Variants of a minibinder against a Phytophthora parasitica PX domain-containing protein

The target was a PX domain-containing protein from Phytophthora parasitica.

Target sequence: MSTLQPLQHLIPVPLEPTLSSKAAAPISFLETIDRIEINHTVVRHDVVYYVIDLFLLHHTSRIPTHNTPTASSSQPDYQILHRFSEFAELRYQAWVCAQRKHEDGHICKHCSKYMHFILYSLSQPRLYVKLVSGIEHRKKVLKNFCSAFVDMARSSKTEPHSREAMCDGCQAIPHLVESFLRC

Starting binder sequence: NEEKLAEAKMIIKTLKKILRILKRKKEALGGKDQAARNRITDIMEELSVQLIEFDDRREYLEAVVRKERALGQ

Backbone model:
């Protein structure tokens, strides 16, 4: 019988990058994520939390698969709770990390993706969304935001001969995203 | 708790005023001083995060005050 799932109150991760020379472990975790849904809120201790449903990729199947399945299980593999302000903090820390010094004054391709998203995307935990939109719009914005951040974070590993893989942002931001999403 | 709620609301109001002032200063610079514009943008982003945190706190406090009033004395 499924027990009460521990809806964890994992201590918010330190938002300072805890840097190793490689970001392989956070990217490995992020690559296991199939999709993210935010369809519900819960109230805990009189505070509204957004329920992040994580659906992980399942590599084993009864039938050999040619593609990563997008099959929708009705149950997430696990759930994470965050307040709106915690999403806003993730966005802010990524903004800070992406602006760190880059070789030749260029922002690398990976950090540039974050900067472009942060500057131009409508799906962000911005002040306007918090103050003026209703809960249904907030859920949609937060879901799209998390999905975009995961996609950008795991794409940062892809060019081993690229100088872009060496910047502080490429190393730090996957840790921020992984910590935000790990139980 | 009503005092804490009033304080949170005042802080939110003050942060909004500061953000509006900073936005006007940034716009007044135009393209004249990109370093100054960048510094103002960084400050505005930090204050925006703080404002969002105080708004979450306001929501919590309003719920608490509503329950206390429903209990009466």
């Amino acid at each position: 019988m499924s027990t009460l799932q521990p809806l964890q109150h994992l201590i918010p991760v330190p938002l300072e990058p805890t840097l190793s020379s490689k970001a392989a472990a956070p990217i490995s975790f992020l690559e296991t994520i199939d999709r993210i849904e935010i369809n519900h809120t819960v109230v805990r201790h009189d505070v509204v939390y957004y329920v992040i449903d994580l659906f992980l990729l399942h590599h084993t199947s009864r039938i050999p698969t040619h593609n990563t399945p997008t099959a929708s299980s009705s149950q997430p593999d696990y759930q994470i709770l965050h307040r709106f302000s915690e999403f806003a903090e993730l966005r802010y820390q990524a903004w800070v990390c992406a602006q760190r010094k880059h070789e030749d004054g260029h922002i690398c391709k990976h950090c540039s993706k974050y900067m472009h998203f942060i500057l131009y995307s409508l799906s962000q935990p911005r002040l306007y969304v918090k103050l003026v939109s209703g809960i249904e719009h907030r859920k949609k914005v937060l879901k799209n935001f998390c999905s975009a951040f995961v996609d950008m974070a795991r794409s940062s590993k892809t060019e081993p001969h690229s100088r872009e893989a060496m910047c502080d942002g490429c190393q730090a931001i996957p840790h921020l995203v992984e910590s935000f999403l790990r139980c | 708790n009503e005092e804490k709620l009033a304080e949170a609301k005042m802080i939110i109001k003050t942060l909004k005023k500061i953000l509006r002032i900073l936005k006007r200063k940034k716009e007044a610079l135009g393209g004249k001083d990109q370093a100054a514009r960048n510094r103002i943008t960084d400050i505005m982003e930090e204050l925006s995060v703080q404002l969002i945190e105080f708004d979450d706190r306001r929501e919590y406090l309003e719920a608490v005050v509503r329950k206390e009033r429903a209990l009466g004395q």

All structures and binding effects described here were predicted by computation, and none was measured.

The first design, K16V/I52K, was predicted to bind far worse than the starting binder, which served as the reference until a variant improved on it. Binder K16, in helix 1, had only grazed target L131, whereas I52, in helix 2, had nestled among target F84, S85, A88, L127 and K130. The variant could not be placed reliably on the target, so its new contacts were unknown. Putting a positive charge into a largely nonpolar site beside a target lysine was the likelier problem, although neither mutation was tested alone.

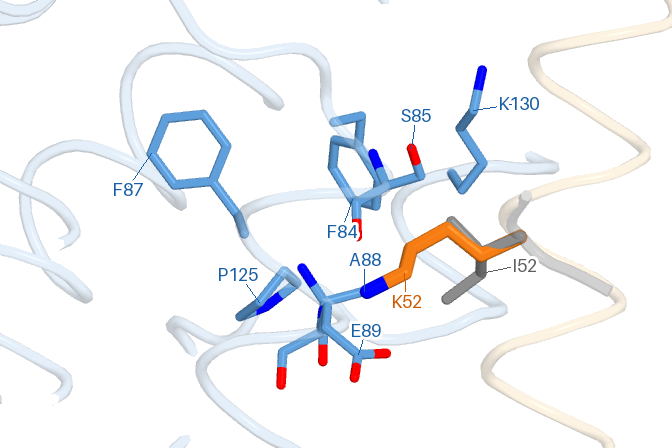
I52K is overlaid on the reference pose near target F84, S85, A88 and K130, with the old side chain in gray, the new one in orange and target residues in blue. Throughout, dashed lines are the polar contacts of just the one model drawn; a bond that most other predictions lack is treated as absent in the text.

Y60K/K67N was strongly disfavored by the calculation. In the reference, these residues toward the end of binder helix 2 shared one patch of the target: Y60 lay against H45, D46 and V47, and K67 formed a salt bridge with D46. No dependable model of the new complex emerged. Lysine lacks the broad face of an aromatic ring and asparagine lacks a charge, so either mutation could have loosened the hold on this patch.

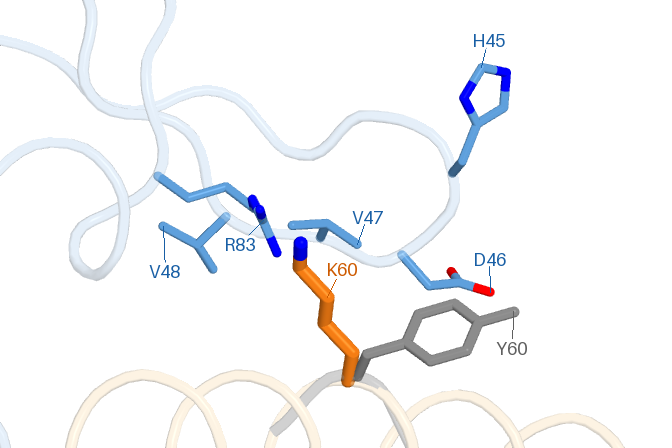
Y60K is superimposed on the reference pose beside target H45, D46 and V47.

The design D55E/Y60N was predicted to bind much worse. Binder D55 had rested against target K130 and L131 and formed a salt bridge with the lysine. Glutamate keeps that charge but carries it one carbon farther out, while asparagine at position 60 offers much less surface than tyrosine to target H45, D46 and V47. Without a trustworthy structure for the variant, a misplaced charge could not be distinguished from a missing ring as the cause.

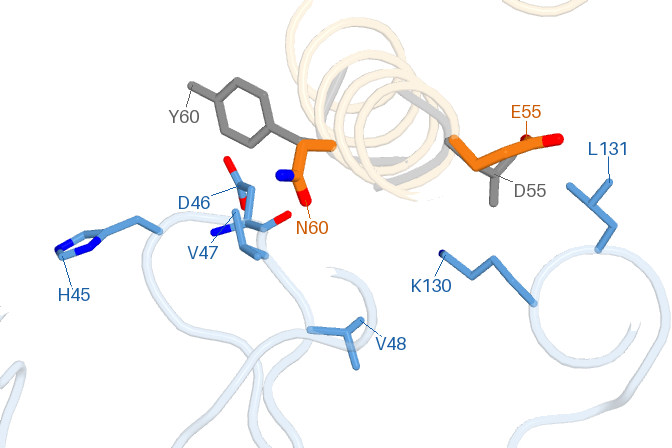
Y60N and D55E are laid onto the reference pose with target H45, D46, V47, K130 and L131.

With D56S alone, predicted binding became far worse. Binder D56, in helix 2, had lain against target S85, hydrogen bonded to both its backbone and its side chain, and paired with the charge of target K130. Serine can form hydrogen bonds, but it is shorter and neutral, and the variant had no well-defined position on the target. The carboxylate probably mattered because it could engage S85 and K130 at once.

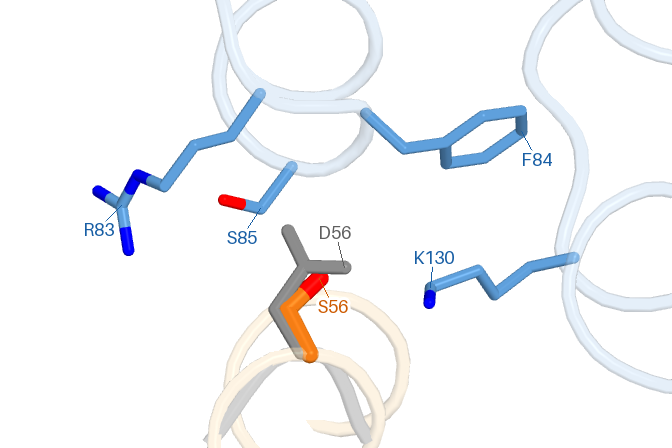
D56S is overlaid on the reference pose among target R83, F84, S85 and K130.

The calculation strongly disfavored E45N/D56M. Binder E45, earlier in helix 2, had formed a salt bridge with target R91 and leaned on the rings of Y92 and W95. Asparagine removed its charge and shortened its reach, and methionine at position 56 could not reproduce the polar bonds to target S85 and K130. The new arrangement was uncertain. Given the result for D56S, losing the aspartate may have been enough, so little could be concluded about E45N.

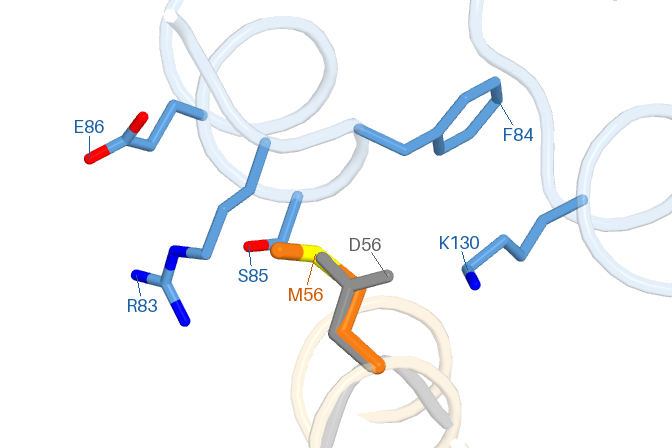
D56M is shown on the reference pose next to target R83, S85 and K130.

E59M/Y60L was predicted to bind far worse, leaving the starting binder as the reference. The first mutation removed the helix 2 carboxylate that had joined binder D55 and D56 around target K130. The second replaced the tyrosine on target H45, D46 and V47 with a smaller, branched side chain. No reliable complex was obtained. Lysine, asparagine and leucine at position 60 had all appeared in disfavored designs, which suggested a need for the ring, though each had come with another mutation.

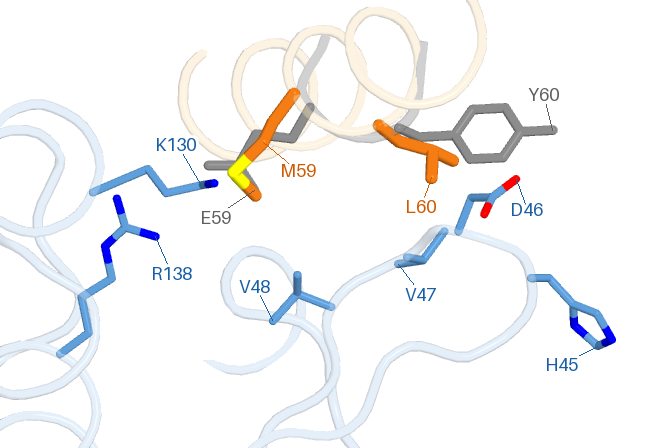
Y60L and E59M are superimposed on the reference pose near target H45, D46, V47, V48 and K130.

E45M/E53D was predicted to bind far better and became the new reference. Binder M45 gave up the salt bridge to target R91, kept the contacts with Y92 and W95, and also reached I118. Two turns along the helix, D53 retained a salt bridge with target R83 but lost the hydrogen bond and packing that E53 had made with S85. Elsewhere, binder N38 met target W95, V49 shifted from target Y92 to A88, I52 drew away from A88, and D56 lost its bond to the S85 backbone. A flexible, nonpolar methionine plausibly suited the aromatic patch better than a charged glutamate, but the gain belonged to the pair, and both mutations were carried forward.

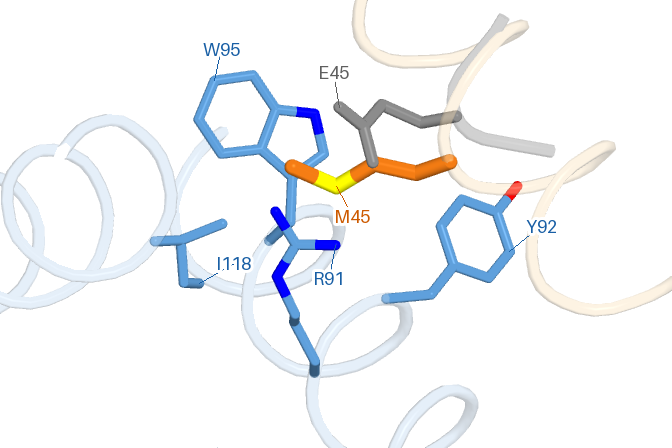
E45M is shown with target R91, Y92, W95 and I118.

Against this reference, D42A/E59R was heavily disfavored. Binder D42, in helix 2, had hydrogen bonded to target W95 and Q99, which an alanine side chain cannot do. E59R reversed a charge that had been paired with target K130, and so may have turned attraction into repulsion. The variant's placement was too uncertain to confirm either explanation.

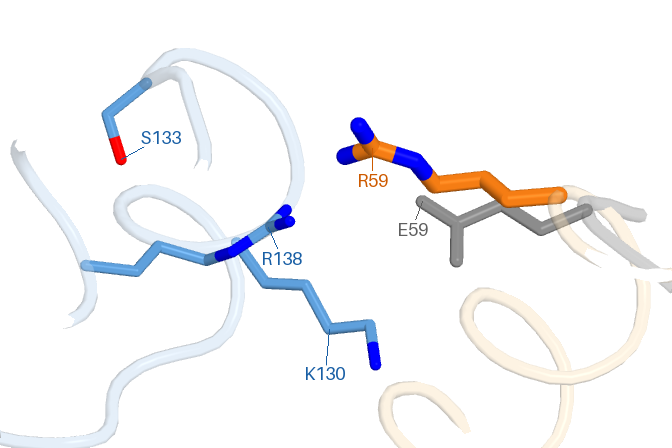
E59R is shown near target K130, S133 and R138.

For M45I/L51P, the prediction was much worse binding. Binder L51 had touched target L127 and L131 from within helix 2, where proline would remove a backbone hydrogen bond and tend to bend the helix. Isoleucine at position 45 stayed nonpolar, but was shorter and stiffer than the methionine that had spanned target Y92, W95 and I118. No credible binding geometry was found. Distortion of the main binding helix seemed the likelier cause, with the effect of M45I unresolved.

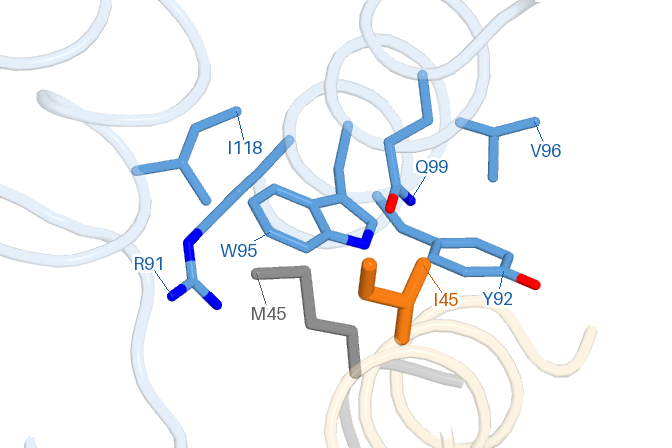
M45I is laid onto the reference pose beside target Y92, W95 and I118.

I52Q/D55L was strongly disfavored by the calculation. Binder Q52 still lay against target F84, S85 and K130 but lost the isoleucine's contact with L127. L55 touched target K130 without a salt bridge and no longer met L131. Binder E59 also lost its salt bridge to K130, and D42 its hydrogen bonds to target W95 and Q99, while M45 gained contact with target R91 and D56 paired with R83. The design had put a polar amide in a nonpolar site and a hydrocarbon beside a charge, and both mismatches may have contributed.

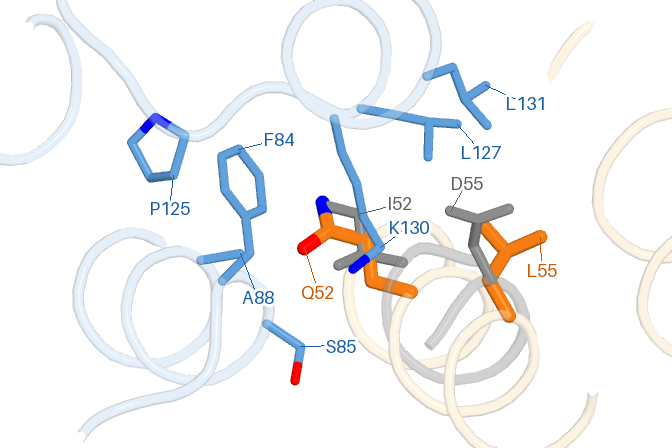
I52Q and D55L are shown among target F84, S85, L127, K130 and L131.

The single mutation D55I was predicted to bind far worse. Isoleucine preserved the contact with target L131 but could not form the salt bridge to K130. Farther along the interface, binder M45 again met target R91, and D42 again lost its bonds to W95 and Q99. Position 55 therefore seemed to need more than packing. Together with the designs containing leucine and glutamate there, this pointed to a short acidic side chain, although only isoleucine had been tested alone.

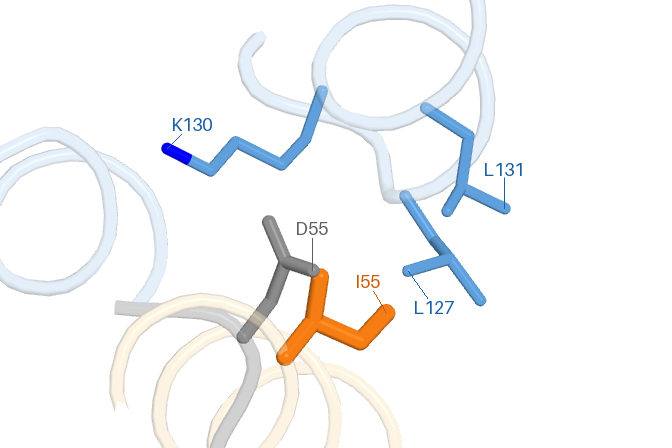
D55I is shown beside target L127, K130 and L131.

The design V49Q/A63R was favored by the calculation and replaced the reference. Binder V49, in the middle of helix 2, had touched target A88 and E89. Glutamine kept these contacts, reached Y92, and hydrogen bonded to the E89 side chain and the backbone of S85 and E89. Later in the helix, binder A63 had met only target D46, whereas arginine extended to V43 and V48 as well. Meanwhile binder I52 exchanged target K130 for A88 and R126, D55 exchanged L131 for L127, and N38 left W95. Either the new hydrogen bonds or the wider coverage could have produced the gain, and both mutations were retained.

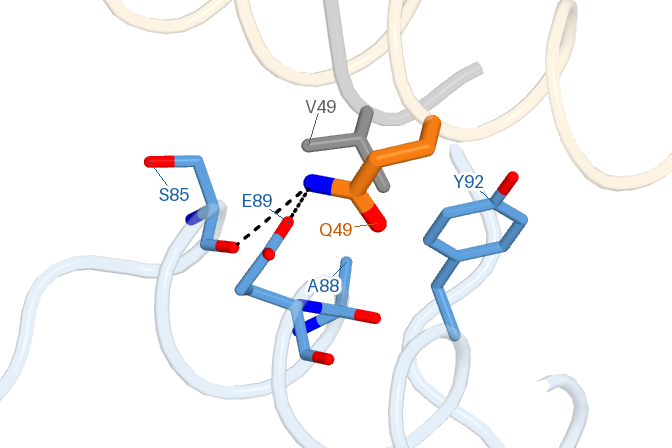
V49Q is shown with target S85, A88, E89 and Y92.

D42A, now made alone, was predicted to bind worse and was not kept. The aspartate had hydrogen bonded to target W95 and Q99, whereas alanine made no lasting contact with the target, so those bonds appeared to be useful. The penalty was smaller than that of D42A/E59R. This hinted that the charge reversal had carried a cost of its own, although the two designs were built on different references.

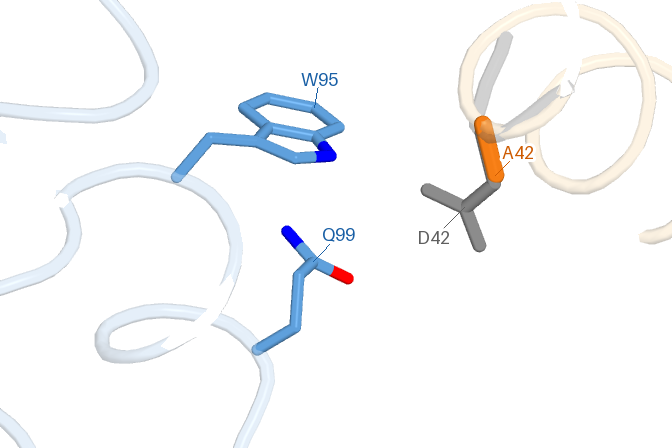
D42A is shown next to target W95 and Q99.

Q49N was predicted to bind better, and this design became the reference. The shorter amide kept the hydrogen bonds to the backbone and side chain of target E89 and the contact with Y92, while giving up the bond to S85 and the packing against A88 and E89. Binder I52 regained target K130, and D55 moved from L127 back to L131. Backbone hydrogen bonds from binder D55 to target K130 and from binder D56 to target R83 were lost. These exchanges did not clearly explain the improvement. Asparagine may simply have held E89 with less side-chain flexibility to give up.

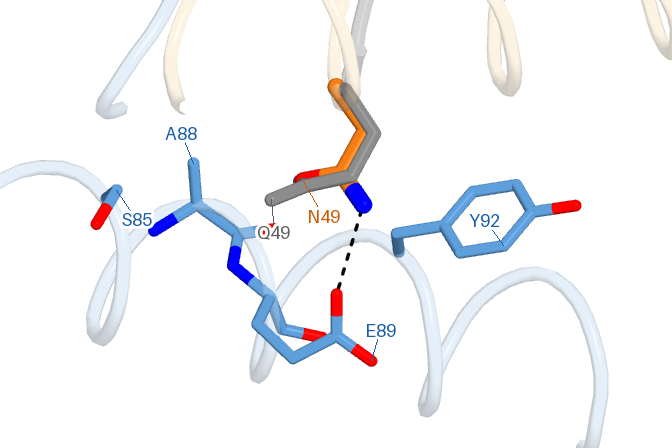
Q49N is shown among target S85, A88, E89 and Y92.

D53S left predicted binding about the same, and the reference was retained. By this stage binder D53 only brushed target R83 and S85, and serine kept just a marginal contact with S85. Binder D56 gained packing and a salt bridge with target R83, D55 picked up L127, and I52 lost K130. Position 53 appeared to contribute little in this setting, perhaps because D56 could take over the pairing with R83.

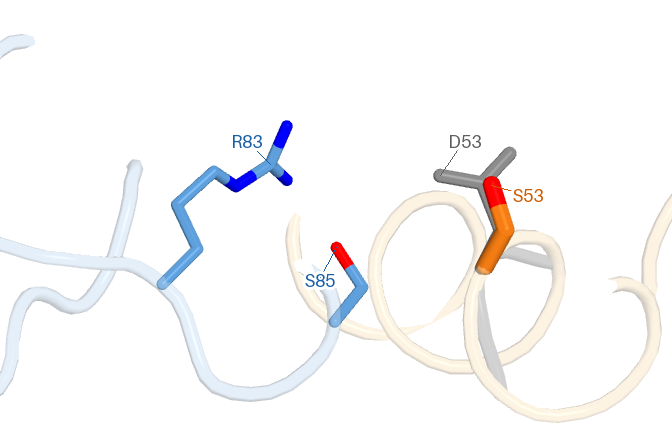
D53S is shown near target R83 and S85.

The best design overall was thus E45M/V49N/E53D/A63R, which was predicted to bind far better than the starting binder and had a confidently modelled interface.

Final binder sequence: NEEKLAEAKMIIKTLKKILRILKRKKEALGGKDQAARNRITDIMMELSNQLIDFDDRREYLERVVRKERALGQ

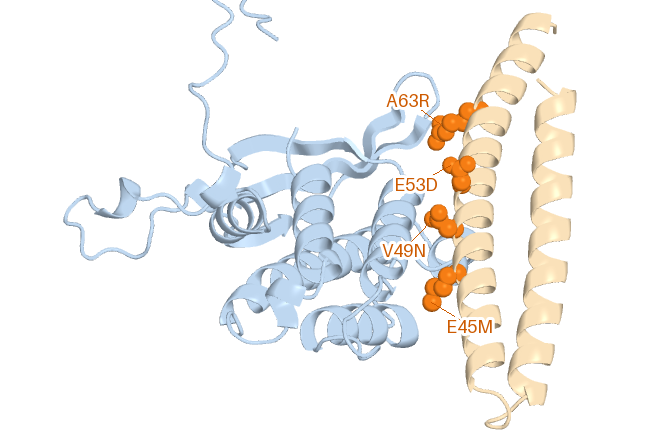
The whole final complex is shown with the target in pale blue, the binder in pale orange and the side chains of E45M/V49N/E53D/A63R as orange spheres.

For this target, the predictions favored an unbroken helix with nonpolar and acidic side chains in distinct places. At its center, binder I52 fitted among target F84, A88 and L127, with L51 alongside, while D55, D56 and E59 surrounded target K130 and D56 also held S85. Single mutations gave the firmest support to the aspartates at positions 55 and 56. Toward one end, the favored designs placed methionine at position 45 against target Y92, W95 and I118, and aspartate at position 42 within hydrogen-bonding reach of W95 and Q99. Position 49 did best with an amide directed at target E89, asparagine ahead of glutamine. At the other end, binder Y60, R63 and K67 supplied an aromatic ring and long basic side chains around target D46, although the evidence for these, as for positions 45, 51, 52 and 59, came from paired mutations. Position 53 accepted either aspartate or serine. The predictions argued against removing the acids at positions 42, 55 and 56 and, less directly, against a polar or charged residue at 52, a neutral or positive one at 59, loss of the ring at 60, and proline within the binding helix.